A tyrosine on a helix, with an aspartate one turn away and a leucine next to it, is the most distinctive residue of this site on a response regulator from Aggregatilinea. The binder was a 93-residue miniprotein. All structures here were modelled, and every gain, loss or tie was calculated rather than measured.

Target sequence: MPKILVVEDDGDLLYLYGTVLTRRGYGIEPVKRSADALLHLTNEPFDLIILDIGMPDISGLRILEFTHGDARLKQIPVIVVSANEQNASSARAWGVQHFFVKPVKMQDLVTLVDRLLQSSGGETGQT

Starting binder: SRLERVKELASALTDVILDFQEAGGRSRKVIERFVNLHRNNSGKYGVEMEVDEDILYGTVENSDLYSEVLSTMIRFLMLVNAKVRRMEEEARQ

Co-folded model of the target and the binder:
């Protein structure tokens, strides 16, 4: 079961991420603070990170710097979510290929997650 | 069974929330679906939450209400899912 680290300080949005992605069959580690995210990244494996880079106490860019500097962690794909579109260039500087501006259309996010984690042979709808 | 009905409510609420986001909060039909789910189920199963329907429908013409309405919908889903968990624990006894 693919496991996703979700870092989001808005508790209602974090709950929605967890509900929707669990319904899709993923394991979810929800965290509200960057320090907790760093702790989880050092202690357990993840297949995807969903990250709000505008968090109050440690910039989400510090999480990107941390993962980019670690040979194991830099292999994990990252989806960045931000209220500020101007953060896209900062995220791209750390190699992030997937950026959403809040408010996020959850169906678009789920479609991307499915593409990144559910390899060939999976079928998620009628064809 | 009662557990299956509460699980179906949770699934329907999740679907309505997703449709609300897809519509950018501007679909009166989607808001009506949430209102009906809330009216028909509030007070059942020990799940109760007051909502302001004028605020819910207000998102159609006032995008400033989007985040508040989204949070309201998610919080009702939270209550319903908490009930599902309690009923699942009771069924294991």
């Amino acid at each position: 079961m693919p496991k996703i680290l979700v870092v989001e300080d808005d508790g209602d949005l974090l709950y929605l991420y967890g509900t929707v992605l669990t319904r899709r069959g993923y394991g979810i580690e929800p965290v509200k603070r960057s320090a907790d995210a760093l702790l989880h990244l050092t202690n357990e494996p993840f297949d995807l990170i969903i990250l709000d880079i505008g968090m109050p106490d440690i910039s989400g860019l510090r999480i990107l710097e941390f993962t980019h500097g670690d040979a194991r962690l830099k292999q994990i794909p990252v989806i960045v979510v931000s209220a500020n579109e101007q953060n896209a260039s900062s995220a791209r500087a750390w190699g992030v290929q997937h950026f959403f501006v809040k408010p996020v259309k959850m169906q678009d996010l789920v479609t991307l997650v499915d593409r990144l984690l559910q390899s060939s042979g999976g079928e998620t709808g009628q064809t | 069974s009662r557990l299956e009905r509460v699980k179906e409510l949770a699934s329907a609420l999740t679907d309505v929330i997703l449709d609300f986001q897809e519509a950018g909060g501007r679909s009166r039909k989607v808001i009506e679906r949430f209102v009906n789910l809330h009216r028909n189920n509030s007070g059942k199963y020990g799940v109760e939450m007051e909502v302001d329907e004028d605020i819910l429908y207000g998102t159609v013409e006032n995008s400033d209400l989007y985040s508040e309405v989204l949070s309201t919908m998610i919080r009702f889903l939270m209550l319903v899912n908490a009930k599902v968990r309690r009923m699942e624990e009771e069924a294991r006894q």

The binder used two helices. From helix 1, Thr14 and Asp15 met the target's Arg23, Ile17 touched its Leu16, and Leu18 lay against its Val20 and Met106. From helix 4, Ser71, Ile74, Arg75, Leu77, Met78 and Asn81 covered the target's Asp12, Tyr15 and Leu16, while Tyr66 rested on its Pro103. Each step made a replacement in the best design so far and was compared with that design.

The first step, T14F, sent computed binding sharply down. The binder's Thr14 had leaned on the target's Arg23, but with phenylalanine no reliable complex emerged. A rigid ring may have been too bulky there.

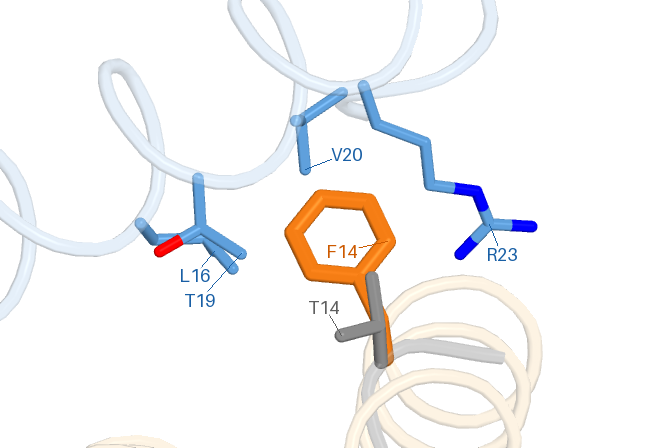
T14F laid onto the earlier design's pose near target Leu16, Thr19, Val20 and Arg23, with the old side chain gray, the new one orange and target residues blue. These views use one predicted model apiece and draw its polar contacts as dashes; some don't hold up in repeat predictions, and the text doesn't count them.

I17T gave a far poorer predicted binder. The binder's Ile17 had packed against the target's Leu16, and the variant could not be placed with confidence. Threonine is smaller and polar, probably a poor partner for leucine.

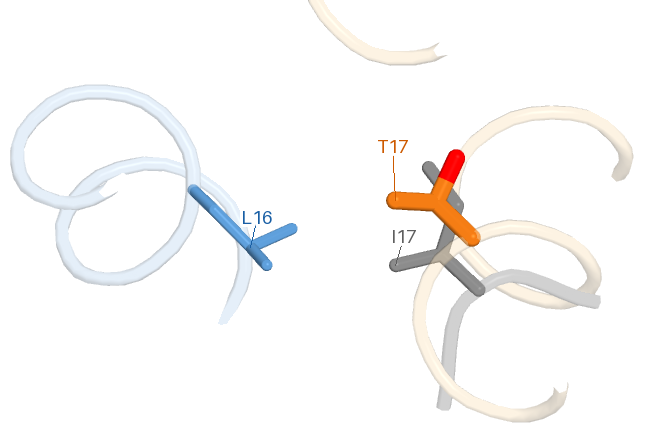
I17T beside the target's Leu16.

D15E was inferior by the score. The binder's Asp15 had formed a salt bridge with the target's Arg23, whereas glutamate held no lasting contact, although the binder's Thr14 gained a hydrogen bond to that arginine. The charge was unchanged, so the extra methylene presumably misplaced it.

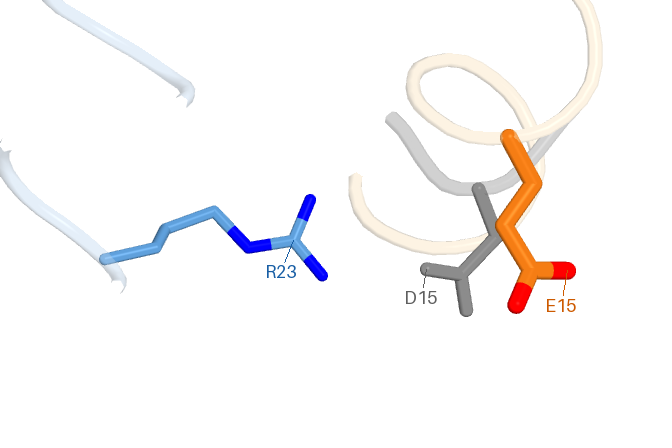
D15E with the target's Arg23.

With L18A, computed binding went down steeply. The binder's Leu18 had reached the target's Val20 and Met106, and alanine left the pose uncertain. A methyl group was likely too short to cover that hydrophobic patch.

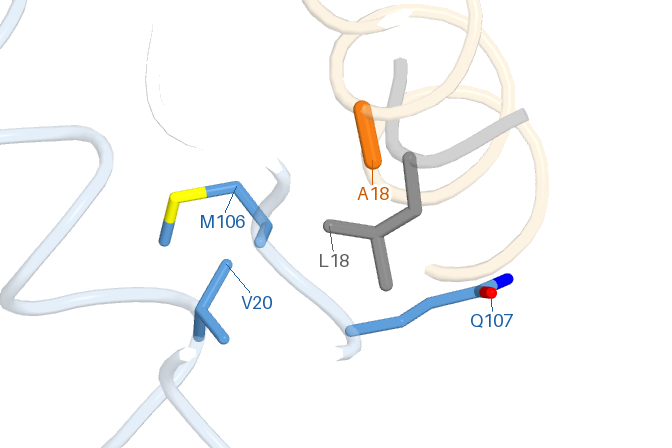
L18A near target Val20, Met106 and Gln107.

D15V was far inferior by the score, with no dependable docking. Valine removed the charge that had paired with the target's Arg23, and its branching is unfavorable in a helix. Either could explain why it fared worse than glutamate.

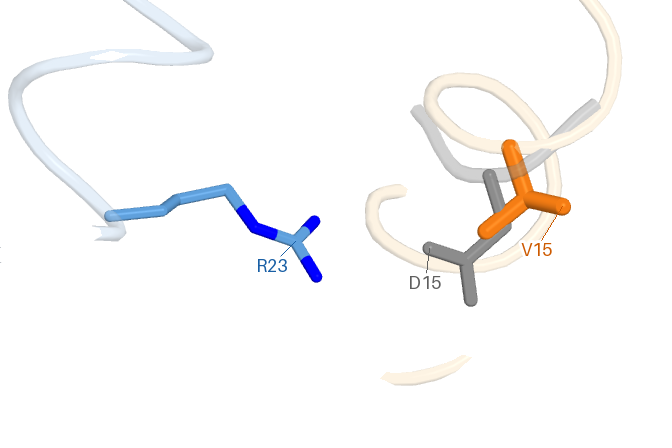
D15V facing the target's Arg23.

I74M made a much poorer predicted binder. The binder's Ile74 had nestled among the target's Asp12, Tyr15 and Leu16, and methionine produced no trustworthy pose. Both are hydrophobic, which suggested that shape mattered here.

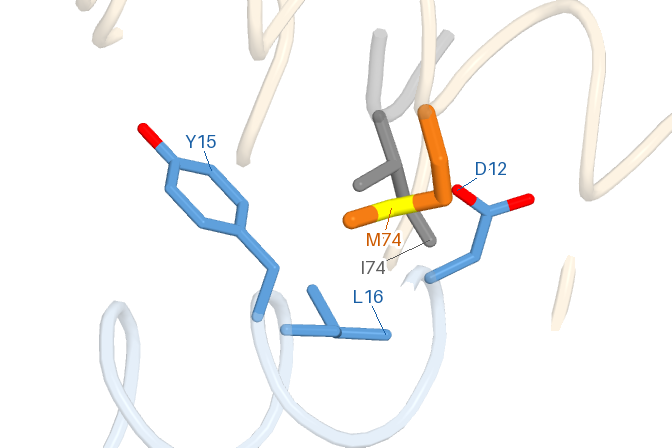
I74M among target Asp12, Tyr15 and Leu16.

Computed binding dropped a long way with R75Q. The binder's Arg75 had lain against the target's Asp12 and made a salt bridge with it. Neutral glutamine cannot form that ion pair, perhaps the reason the complex became uncertain.

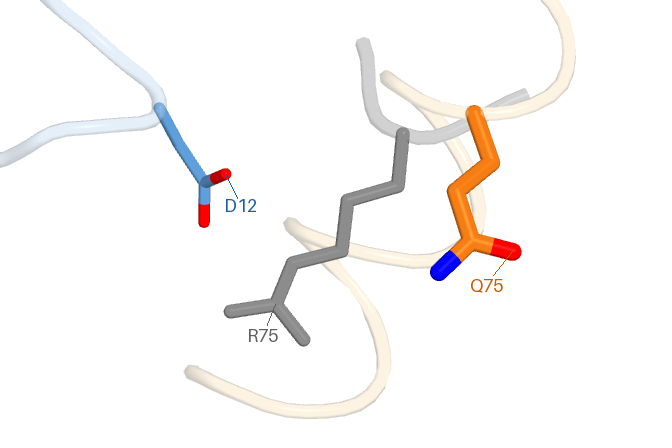
R75Q opposite the target's Asp12.

R5E was superior by the score and became the best design so far. Neither residue at this helix 1 position kept any contact with the target, so the contacts did not explain the gain.

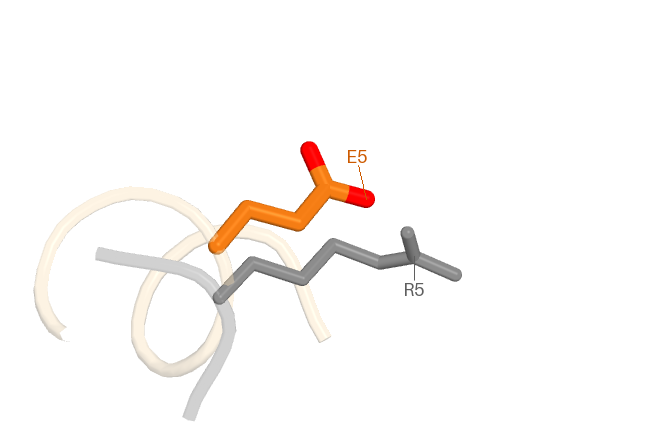
R5E, with no target residue close enough to be drawn.

T14L gave a better predicted binder and was carried forward alongside R5E. Where threonine had touched only the target's Arg23, leucine also reached its Thr19. It probably added nonpolar contact while fitting more easily than phenylalanine's ring.

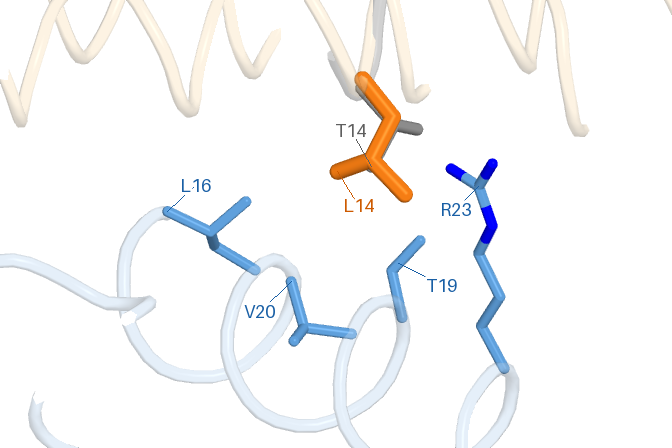
T14L near target Leu16, Thr19, Val20 and Arg23.

N81D left computed binding about level and was not kept. Like the binder's Asn81, aspartate hydrogen-bonded to the target's Tyr15, and it also packed against that residue. Both can accept a hydrogen bond, which may have been all the position needed.

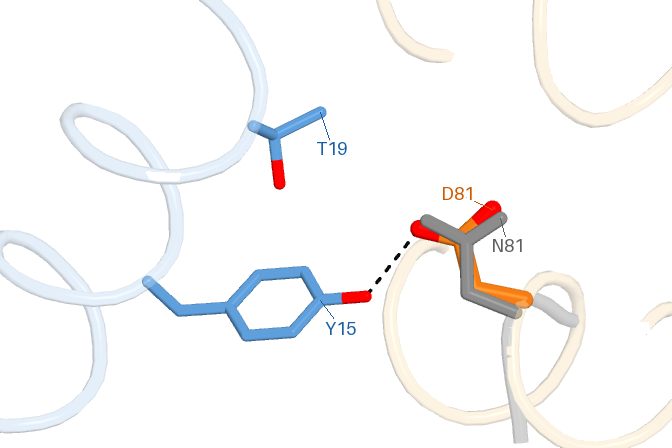
N81D with target Tyr15 and Thr19.

L18M was roughly equal by the score, so leucine stayed. The binder's Leu18 by then touched only the target's Met106. Methionine kept that contact and added Gln107, while the binder's Leu14 picked up the target's Val20. Unlike alanine, either long hydrophobic side chain seemed adequate.

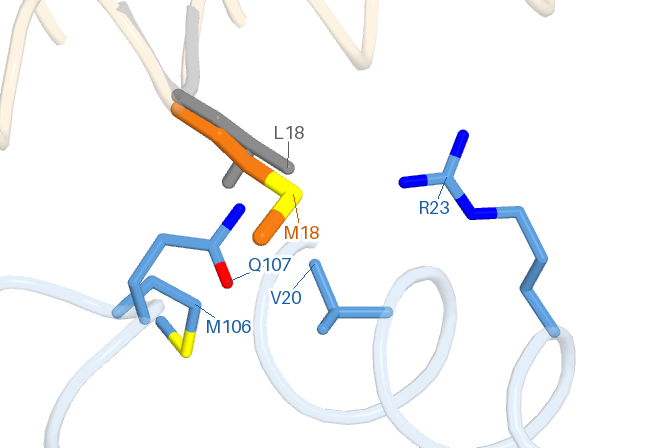
L18M near target Val20, Arg23, Met106 and Gln107.

After L14Y, computed binding went far down. Tyrosine retained leucine's contacts with the target's Thr19 and Arg23 and added Val20, so the contacts alone did not account for the loss. Together with phenylalanine, it suggested that aromatic rings fitted this position badly.

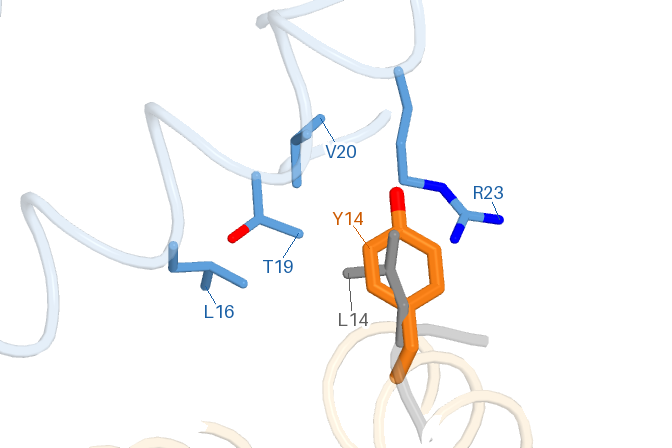
L14Y beside target Leu16, Thr19, Val20 and Arg23.

I17T, tried now on the design carrying R5E+T14L, was again a much poorer predicted binder. This time threonine still touched the target's Leu16, and the binder's Leu18 regained the target's Val20. The contact survived, but threonine likely buried less hydrophobic surface than isoleucine.

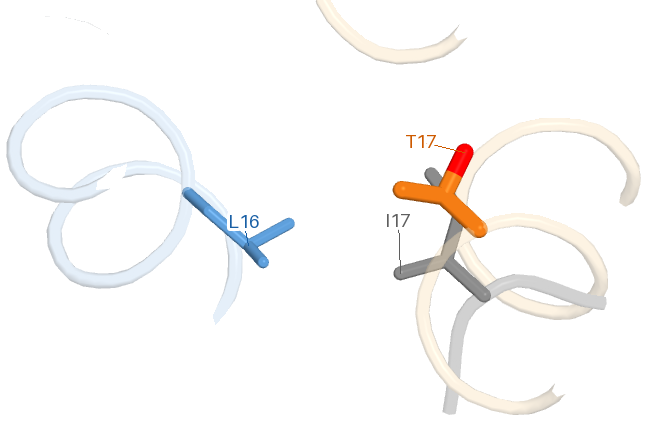
I17T next to the target's Leu16.

R75F proved greatly inferior by the score and yielded no convincing pose. Phenylalanine offered bulk but no charge to the target's Asp12. As with glutamine, the missing salt bridge was the likeliest cause.

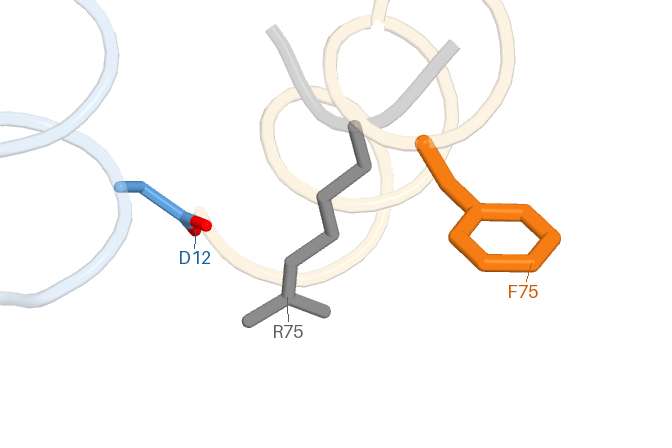
R75F with the target's Asp12.

Computed binding went down with I74T. Threonine still touched the target's Asp12 but lost isoleucine's hold on Tyr15 and Leu16. Its similar branching may have let it sit in place, though it was apparently too small and polar to do the same packing.

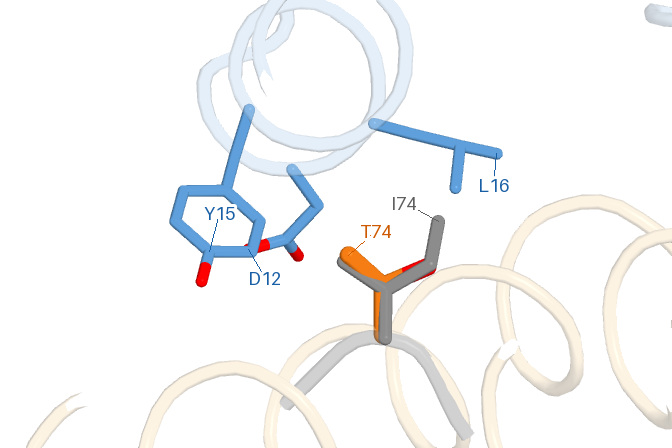
I74T near target Asp12, Tyr15 and Leu16.

G24D raised computed binding and joined the best design so far. The binder's Gly24, in a loop, had made no steady contact, whereas aspartate formed a salt bridge with the target's Lys105. The binder's Gln21 also came to pack on Lys105 and hydrogen-bond to the backbone of the target's Met106. These gains presumably outweighed a new like-charge approach between the binder's Glu22 and the target's Asp108.

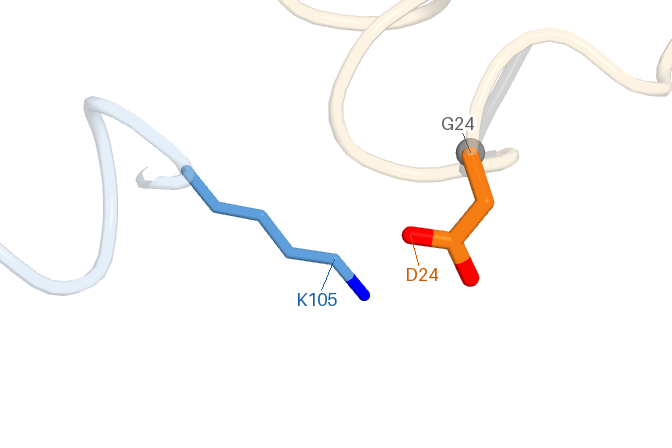
G24D with the target's Lys105.

I74Y was a far poorer predicted binder, with no credible placement on the target. Tyrosine probably overfilled the space that isoleucine had occupied among the target's Asp12, Tyr15 and Leu16. With methionine and threonine also losing, this position appeared to need a close fit.

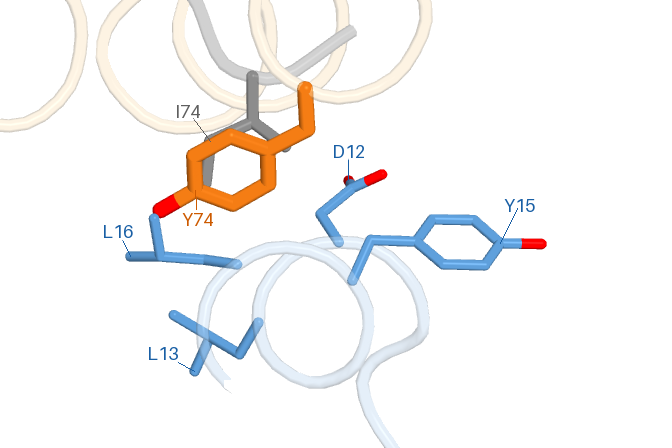
I74Y among target Asp12, Leu13, Tyr15 and Leu16.

Q21R took computed binding sharply down and left the pose unresolved. The binder's Gln21 had hydrogen-bonded to the backbone of the target's Val104 and Met106 while packing on Lys105. Glutamine's amide both donates and accepts hydrogen bonds. Arginine only donates, is longer, and may have been repelled by the lysine.

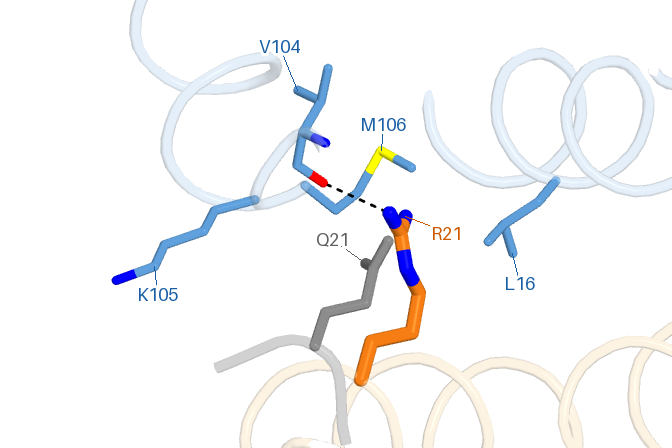
Q21R near target Leu16, Val104, Lys105 and Met106.

The overall best design carried R5E+T14L+G24D. It was a far better predicted binder than the start, with a confidently modelled interface.

Final binder: SRLEEVKELASALLDVILDFQEADGRSRKVIERFVNLHRNNSGKYGVEMEVDEDILYGTVENSDLYSEVLSTMIRFLMLVNAKVRRMEEEARQ

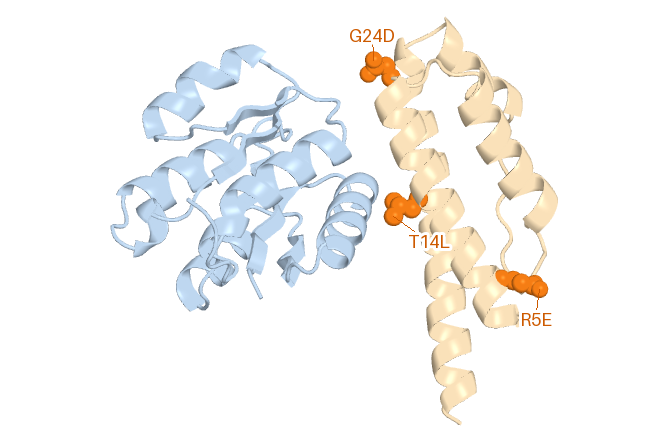
The whole final complex, with the target pale blue, the binder pale orange and side chains that differ from the start as orange spheres.

Against this target, the predictions favored aliphatic side chains of the right size along its helical face. These were binder Ile74 among the target's Asp12, Tyr15 and Leu16, Ile17 on its Leu16, Leu14 on its Thr19 and Arg23, and leucine or methionine at binder position 18 on its Met106.

Around that core, they favored matched polar partners: binder Arg75 for the target's Asp12, Asp24 for its Lys105, Gln21 for its Val104 and Met106 backbone, and asparagine or aspartate at binder position 81 for its Tyr15. Aspartate was preferred at binder position 15, although its bridge to the target's Arg23 was absent from the final model, and the binder's Glu5 helped for unexplained reasons. Binder Tyr66, Ser71, Leu77 and Met78 also lined the interface but were never varied.

In the binder, the predictions argued against aromatic rings at 14 or 74, methionine at 74, small side chains at 17, 18 or 74, uncharged residues at 75, and arginine at 21.